# Fitting a nanobody to the strands of a UPF0235 protein

A protein surface built from β-strands poses a mixed chemical problem. Greasy side chains lie beside hydroxyls and positive charges, so a binder must cover the former while leaving the latter with water or a polar partner. Our target, the bacterial UPF0235 protein COX92_01455, presents such a surface, and our binder is a 117-residue nanobody.

Target sequence: MKIFVRVKPKAKEEKVEKIDDINFNVQVRALPEKGKANRAVIRALADYFNIGQSNIQIVSGSKSKLKIIEITKR

Starting nanobody: QVQLAESGGGLVQPGGSLRLSCSASGGTEGIQFMGWYRQAPGKQRELVASIALDPSGYTNYADSVKGRFTISRDNVEKRVYLEMNNLKPEDTAVYYCNAMDEDDDYWGQGTQVTVSS

The two are predicted to dock like this:
């Protein structure tokens, strides 16, 4: 499953919001510095989908707030 | 403001082919993805195909069109194409070009694709 994720870094609370089947907003506390926000997004999505972080891969947009993320579900 | 122009829709028989084209203009520097959505009467708009405009060129397809449709891009002209092969009646819909930047989605006016004998 592949989704579009718009990331809001430096948020007061971490939140995953489903907009539709393929579009999500993800808020993370991490700063937008290299890799920190990306790791926080992966963790937040892992918790949201109740899966291991190894099942979540950023496949496009690593340097952008707008990303394509691949999620491998059972 | 980003403006999208679609072309290439029409009436085709089952098993036929069509090629859709979409061009983006006006403030296109921030666009990261372009693609196609479709909406049939009485249904929600759904993703058909999307392509990343960065060097990866990563593509994403709806399961219902995999193996039949191919998205491609021309980054110089900010244009995307959808090659639709082996068309089926259930592919009948208005097809909308879409562009995405970090903040917003942009949409074309739509082009009708009708698959009917």
């Amino acid at each position: 499953m592949k989704i579009f994720v718009r990331v809001k870094p430096k948020a007061k609370e971490e939140k995953v919001e489903k907009i539709d089947d393929i579009n999500f907003n993800v808020q993370v506390r991490a700063l937008p510095e290299k890799g920190k926000a990306n790791r926080a997004v992966i963790r937040a999505l892992a918790d949201y989908f109740n899966i291991g972080q190894s099942n979540i891969q950023i496949v496009s947009g690593s340097k952008s707030k707008l990303k394509i993320i691949e999620i491998t579900k059972r | 403001q980003v403006q999208l122009a679609e072309s290439g829709g029409g009436l085709v028989q089952p098993g036929g082919s069509l090629r859709l084209s979409c061009s983006a203009s006006g403030g296109t520097e921030g666009i990261q993805f372009m693609g196609w959505y479709r909406q049939a009467p009485g249904k929600q708009r759904e993703l058909v195909a999307s392509i990343a405009l960065d060097p990866s060129g990563y593509t994403n397809y709806a399961d219902s069109v995999k193996g039949r449709f191919t998205i491609s891009r021309d980054n110089v002209e900010k244009r995307v194409y959808l090659e639709m092969n082996n068309l089926k009646p259930e592919d009948t819909a208005v097809y909308y070009c879409n562009a995405m930047d970090e903040d917003d989605d942009y949409w074309g006016q739509g082009t009708q694709v009708t698959v009917s004998s």

The structures and outcomes here are all computed, so each verdict comes from a prediction and not from an experiment. Residues are numbered sequentially along each chain, without an antibody numbering scheme.

The target's strands carry hydrophobic Phe4, Val59, Leu66 and Ile68 alongside Lys2, Arg6 and Ser60, while its loops contribute Ile22, Ser64 and Lys65. The nanobody meets them with its framework and its binding loops, CDR1, CDR2 and CDR3. Each round mutates the running best, which is initially the starting nanobody.

## Round 1: S50L

S50L earns a flag for a predicted loss of affinity. The binder's Ser50, in CDR2, only grazes target Phe4, and with leucine there the nanobody has no reliable placement on the target. Leucine ordinarily suits an aromatic neighbour, so the trouble may be a lack of room. Ser50 stays.

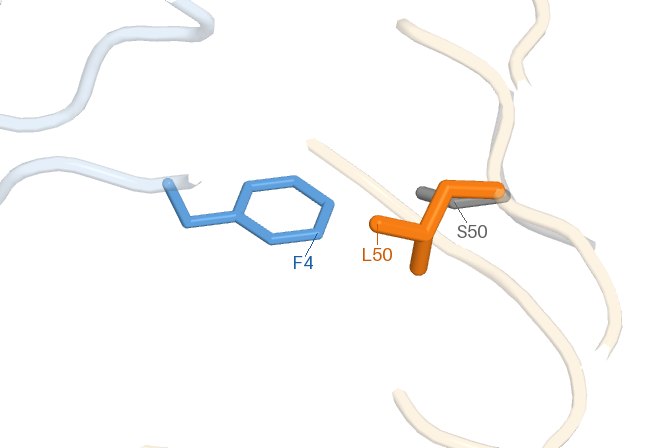
S50L is laid onto the earlier design's pose, with the old side chain in gray, the new one in orange and target Phe4 in blue. Dashes in these pictures mark polar contacts in a single prediction; only those that persist from model to model count as bonds in the text.

## Round 2: D54E and D105S

I'd call D54E with D105S about neutral for predicted binding. In CDR2, Asp54 brushes target Ser60, whereas Glu54 finds no consistent partner. In CDR3, Ser105 replaces the salt bridge from Asp105 to target Arg6 with a hydrogen bond.

Meanwhile, target Lys2 loses its hydrogen bond with binder Tyr58 and has the like charge of binder Lys66 nearby. The salt bridge seems dispensable in this combination, but neither mutation is kept.

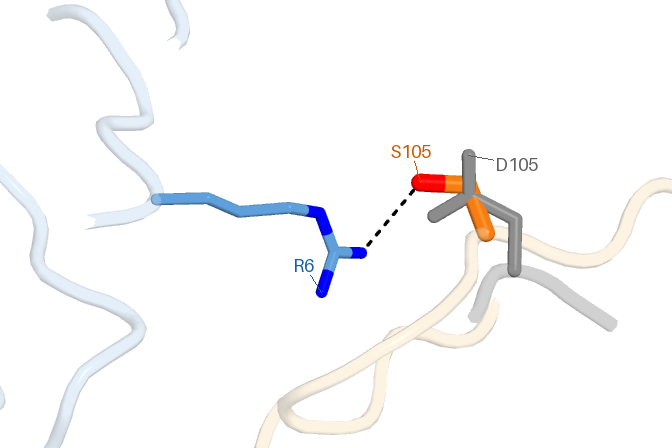
D105S is shown beside target Arg6.

## Round 3: D54S

Introducing D54S into the binder lowers its predicted affinity. Serine removes a negative charge from CDR2, and the modelled complex becomes uncertain. The faint contact between Asp54 and target Ser60 does not explain this loss. The starting design remains the running best.

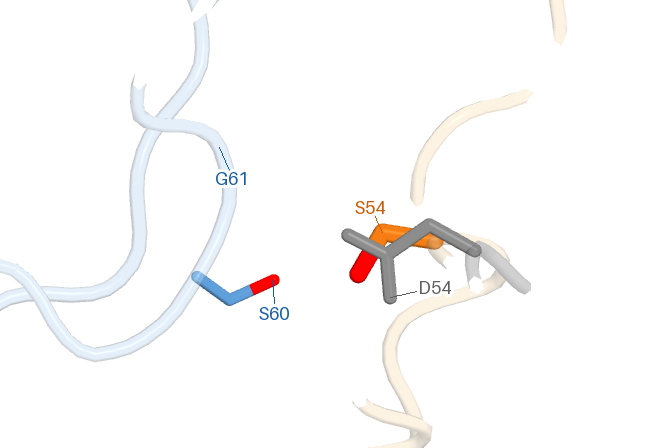
D54S is laid onto the earlier design's pose near target Ser60 and Gly61.

## Round 4: F33I

Relative to the running best, F33I makes the nanobody a better predicted binder. Phe33, in CDR1, rests against target Phe4, Ser60, Leu66 and Ile68. Isoleucine keeps the hydrophobic partners but leaves Ser60, which now hydrogen-bonds to binder Asp54. The bond from binder Tyr58 to target Lys2 is lost.

Isoleucine may cover the greasy patch well enough while freeing the serine for a polar partner. F33I is carried forward.

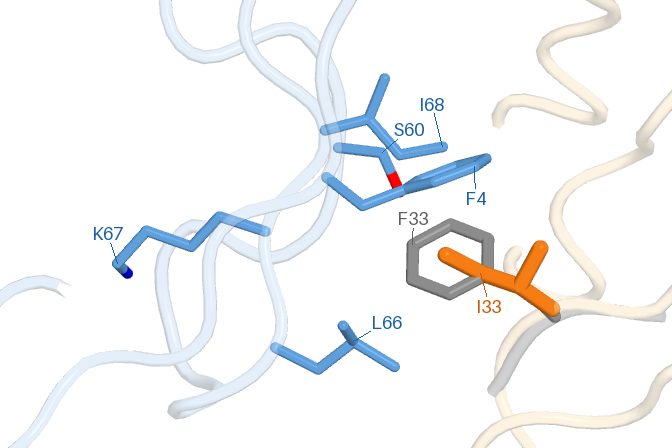
F33I is shown among target Phe4, Ser60, Leu66, Lys67 and Ile68.

## Round 5: D101I

The status of D101I is predicted affinity greatly diminished versus the running best. Asp101, in CDR3, hydrogen-bonds through its backbone to target Arg6, while the variant has no dependable binding orientation. Isoleucine has the same backbone groups, but its branching close to the main chain may disturb the loop that positions them. Asp101 stays.

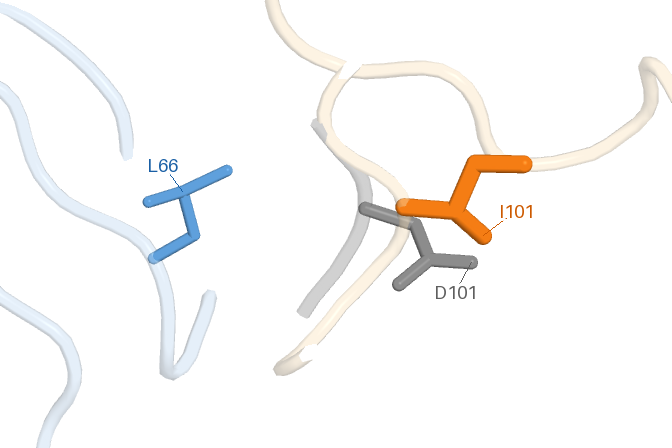
D101I is laid onto the earlier design's pose near target Leu66.

## Round 6: Q32V and D104R

Q32V with D104R is flagged for a predicted gain in affinity. In CDR1, Val32 gives up the hydrogen bond from Gln32 to target Ser64 but still lies against target Leu66. In CDR3, Arg104 keeps the backbone hydrogen bond that Asp104 makes to target Arg6.

Valine is a natural neighbour for leucine, yet no new contact explains the gain, and neither mutation can be credited alone. Both join F33I in the running best.

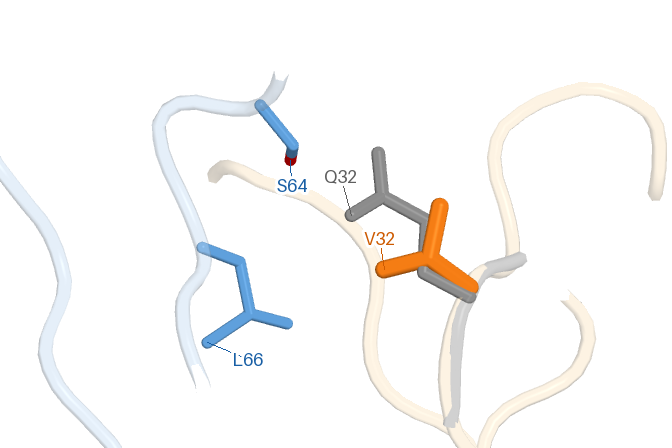
Q32V is shown with target Ser64 and Leu66.

## Round 7: S50N

I'd call S50N a heavy loser for predicted binding. Where binder Ser50 sits lightly against target Phe4, asparagine leaves the complex without a trustworthy arrangement. A polar replacement has now fared badly along with a greasy one, which suggests that their shared extra bulk matters. The mutation is dropped.

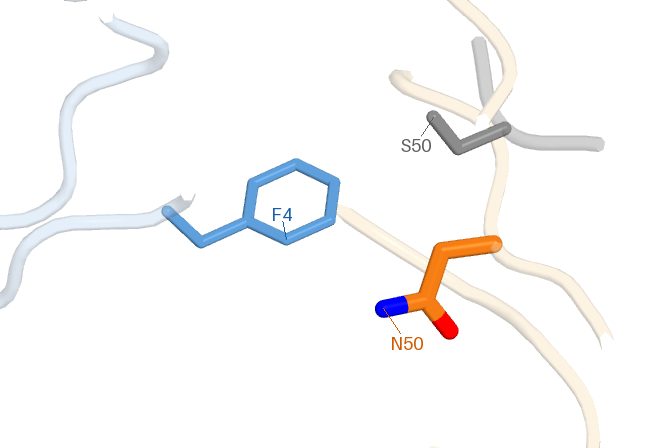
S50N is shown beside target Phe4.

## Round 8: M100Q

Introducing M100Q sharply lowers the binder's computed affinity. Met100, in CDR3, nestles against target Phe4 and Leu66, and the glutamine variant cannot be placed with confidence. Glutamine has a similar reach, but burying its amide against nonpolar groups probably costs hydrogen bonds to water without replacing them. Met100 stays.

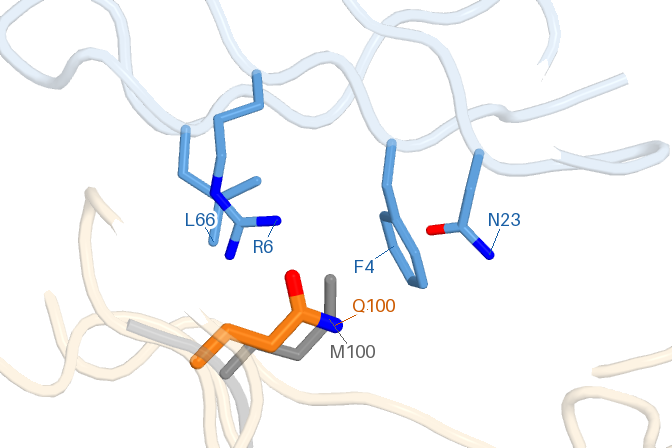
M100Q is shown with target Phe4, Arg6, Asn23 and Leu66.

## Round 9: I33V

Relative to the running best, I33V gives a poorer predicted binder. Binder Ile33 reaches target Phe4, Leu66 and Ile68, whereas valine, a methylene smaller, retains only Phe4. Being hydrophobic is apparently not enough here, since the side chain also has to span the patch. Ile33 is retained.

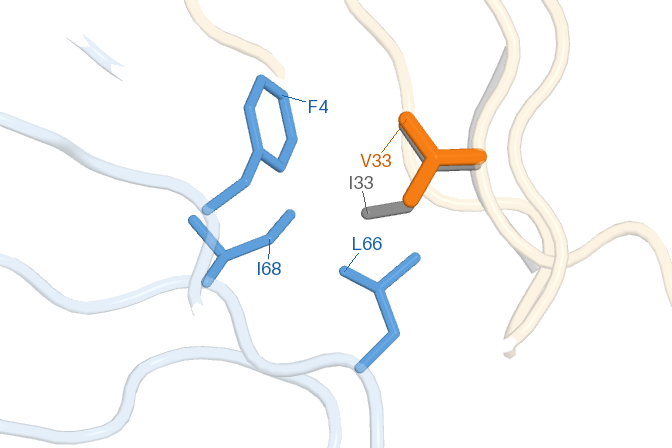
I33V is shown against target Phe4, Leu66 and Ile68.

## Round 10: S50I and A52S

With S50I and A52S, predicted affinity is diminished versus the running best. In CDR2, Ile50 turns a glancing contact with target Phe4 into real packing. Ala52 skims target Ser60 and Ile68, while Ser52 skims only Ser60.

Added packing therefore need not improve a design. The loss fits a preference for a small residue at binder position 50, although A52S could share the blame. Neither is kept.

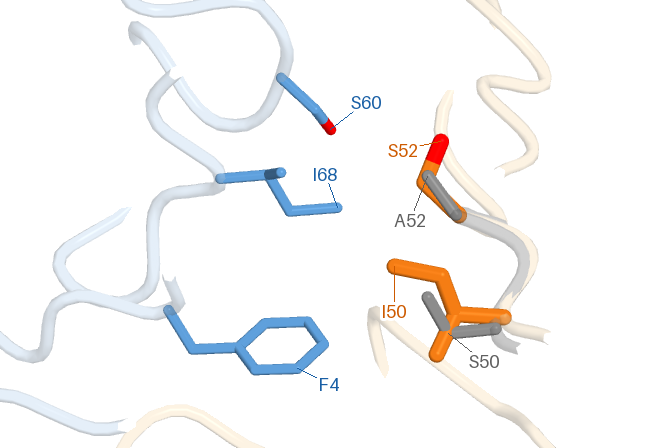
S50I and A52S are shown with target Phe4, Ser60 and Ile68.

## Round 11: D101Y and D103N

The flag on D101Y with D103N reads little predicted change in affinity. In CDR3, Tyr101 preserves the backbone hydrogen bond to target Arg6, and Asn103 touches that arginine as faintly as Asp103 does. Binder Leu47 picks up packing against target Phe4, as does binder Tyr58 against target Ser60.

Position 101 can evidently lose its charge and grow, at least in this pairing, which points to shape as isoleucine's problem in round 5. The running best is unchanged.

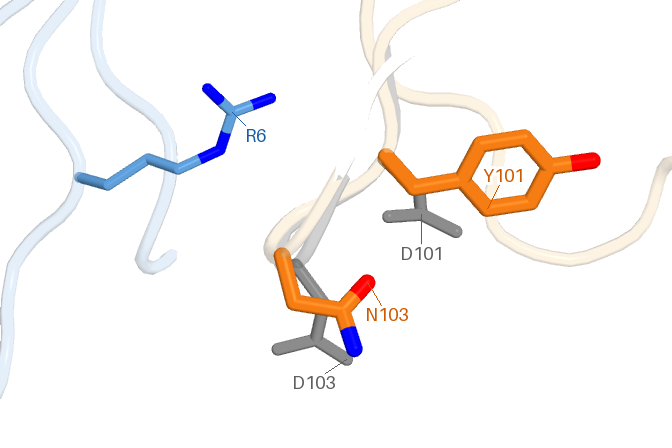
D101Y and D103N are shown near target Arg6.

## Round 12: I33Y

I'd call I33Y a big winner for predicted binding. Like isoleucine, binder Tyr33 covers target Phe4, Leu66 and Ile68. It also lies against target Ser60 and hydrogen-bonds to both its side chain and its backbone. Binder Tyr58 gains packing against that serine, while binder Asp54 loses its bond to it, and binder Tyr58 and Asn60 stop packing against target Lys2.

Recall that phenylalanine, with the same ring, does worse than isoleucine in an earlier background. The hydroxyl is thus the likely advantage, offering the serine a polar partner at the edge of the greasy patch. I33Y is carried forward.

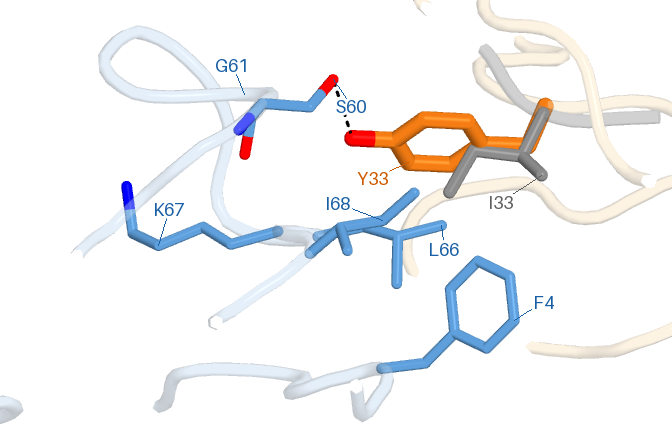
I33Y is shown among target Phe4, Ser60, Gly61, Leu66, Lys67 and Ile68.

## Round 13: Y58N

Introducing Y58N greatly lowers the binder's predicted affinity. In the current running best, Tyr58 of CDR2 again hydrogen-bonds to target Lys2 and lies across target Val59, Ser60 and Ile68. The asparagine variant yields no convincing complex. Its amide can form hydrogen bonds, but it probably lacks the ring's reach and surface. Tyr58 stays.

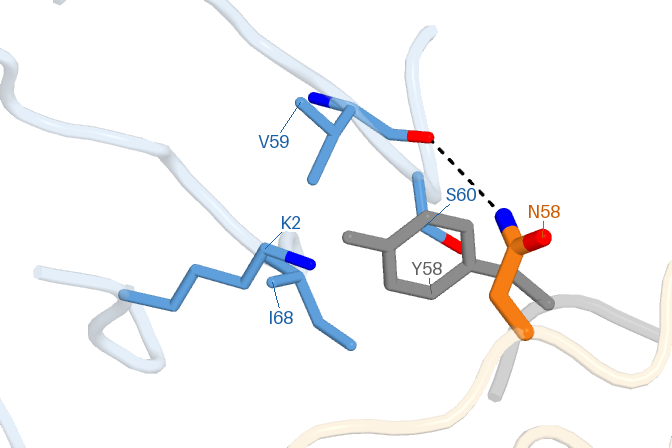
Y58N is shown with target Lys2, Val59, Ser60 and Ile68.

## Round 14: Y58I

Relative to the running best, Y58I makes a far poorer predicted binder. Of tyrosine's target partners, isoleucine keeps only Val59. Elsewhere, binder Asn60 regains packing against target Lys2, and binder Asp103 forms a salt bridge with target Lys65, whose backbone loses its hydrogen bond with binder Glu102. The new contacts apparently cannot make up for those lost, and the mutation is dropped.

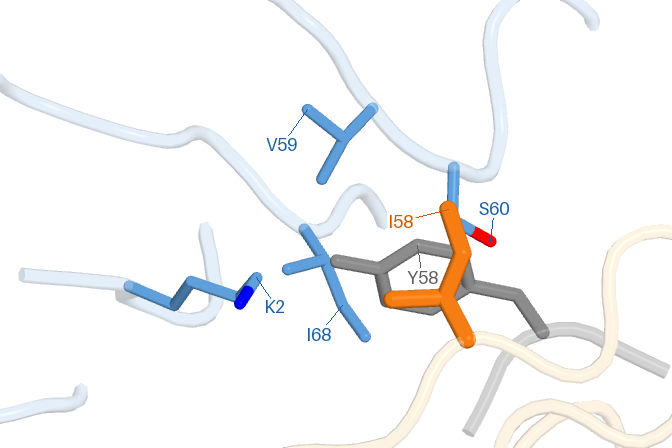
Y58I is shown beside target Lys2, Val59, Ser60 and Ile68.

## Round 15: M100P and R104G

The status of M100P with R104G is computed affinity far below that of the running best. Binder Met100 covers target Phe4 and Leu66, and the backbone of binder Arg104 bonds to target Arg6. With both replaced, the nanobody's position is uncertain.

Proline restricts a backbone and glycine loosens it, so either could reshape CDR3, quite apart from the loss of methionine's packing. Their effects cannot be separated here, and neither is kept.

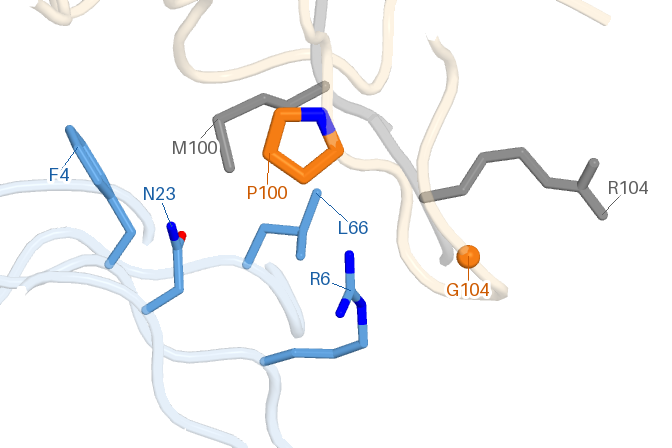
M100P and R104G are shown with target Phe4, Arg6, Asn23 and Leu66.

## Round 16: Y58L

Y58L is flagged for a large predicted loss of affinity. Leucine offers neither a hydroxyl for target Lys2 nor a flat ring to lay over target Val59, Ser60 and Ile68, and no reliable binding mode emerges. Together with Y58N and Y58I, this suggests that the position needs tyrosine's combination of size, shape and polarity. Tyr58 stays.

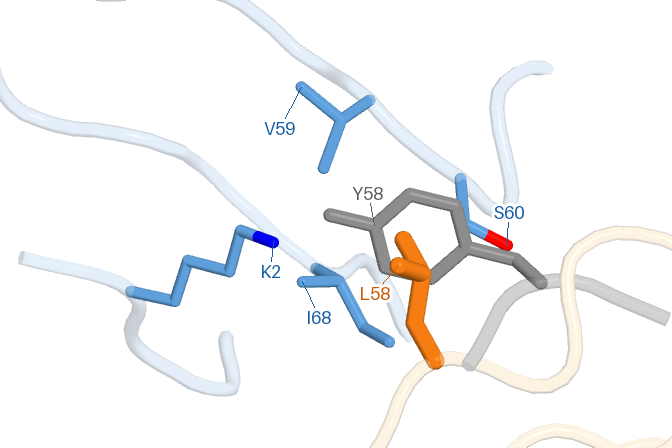
Y58L is shown near target Lys2, Val59, Ser60 and Ile68.

## Round 17: Y33K

I'd call Y33K a severe loser for predicted binding. Binder Tyr33 covers the hydrophobic patch and bonds to target Ser60, whereas the lysine variant has no well-defined fit. Lysine would plausibly bring a positive charge onto nonpolar side chains, on a face already rich in basic residues. Tyr33 is retained.

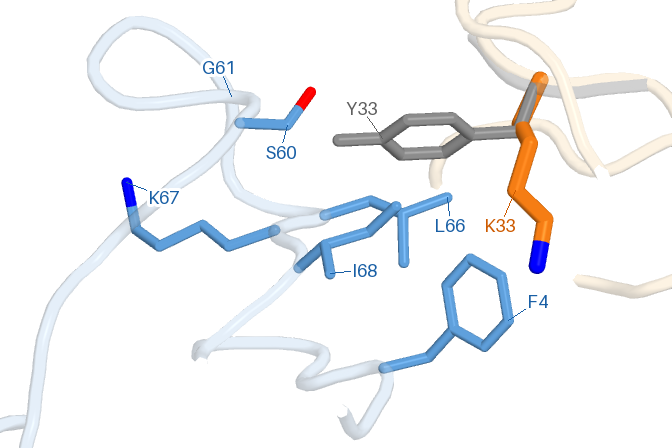
Y33K is laid onto the earlier design's pose among target Phe4, Ser60, Gly61, Leu66, Lys67 and Ile68.

## The final design and what the target wants

The overall best is the design from round 12, which carries Q32V, F33Y and D104R relative to the start and is predicted to bind far better, with a confidently modelled interface.

Final nanobody: QVQLAESGGGLVQPGGSLRLSCSASGGTEGIVYMGWYRQAPGKQRELVASIALDPSGYTNYADSVKGRFTISRDNVEKRVYLEMNNLKPEDTAVYYCNAMDEDRDYWGQGTQVTVSS

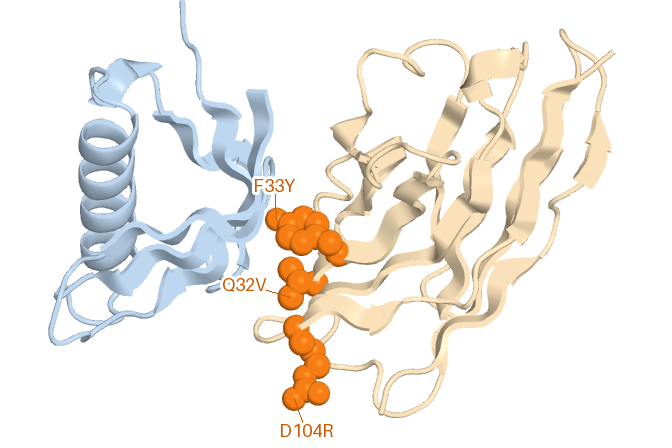
The final complex is shown with the target in pale blue, the binder in pale orange and the side chains that differ from the start as orange spheres.

The predictions favor a binder that covers the target's Phe4, Leu66 and Ile68 and supplies hydrogen bonds around that patch. Tyrosine does both jobs at binder position 33, where it bonds to target Ser60, and at position 58, where it bonds to target Lys2. Nonpolar Met100 completes the binder's cover. Framework Tyr37 and Leu47 rest on target Ile22, though their importance is untested.

In CDR3, the favored design presents the backbone of positions 101, 102 and 104 to target Arg6. Binder Asp105 forms a salt bridge with that arginine, and binder Glu102 engages target Ser64 and Lys65. Loop shape seems to matter more than negative charge here, since the aspartates at 101, 103, 104 and 105 can each be replaced without predicted loss in certain paired mutations.

The predictions also favor keeping a small serine at binder position 50 and, more tentatively, an acid at 54. They argue against a short or positively charged side chain at 33, removing the ring at 58, a polar amide at 100 and isoleucine at 101, and they suggest caution with proline or glycine substitutions in CDR3.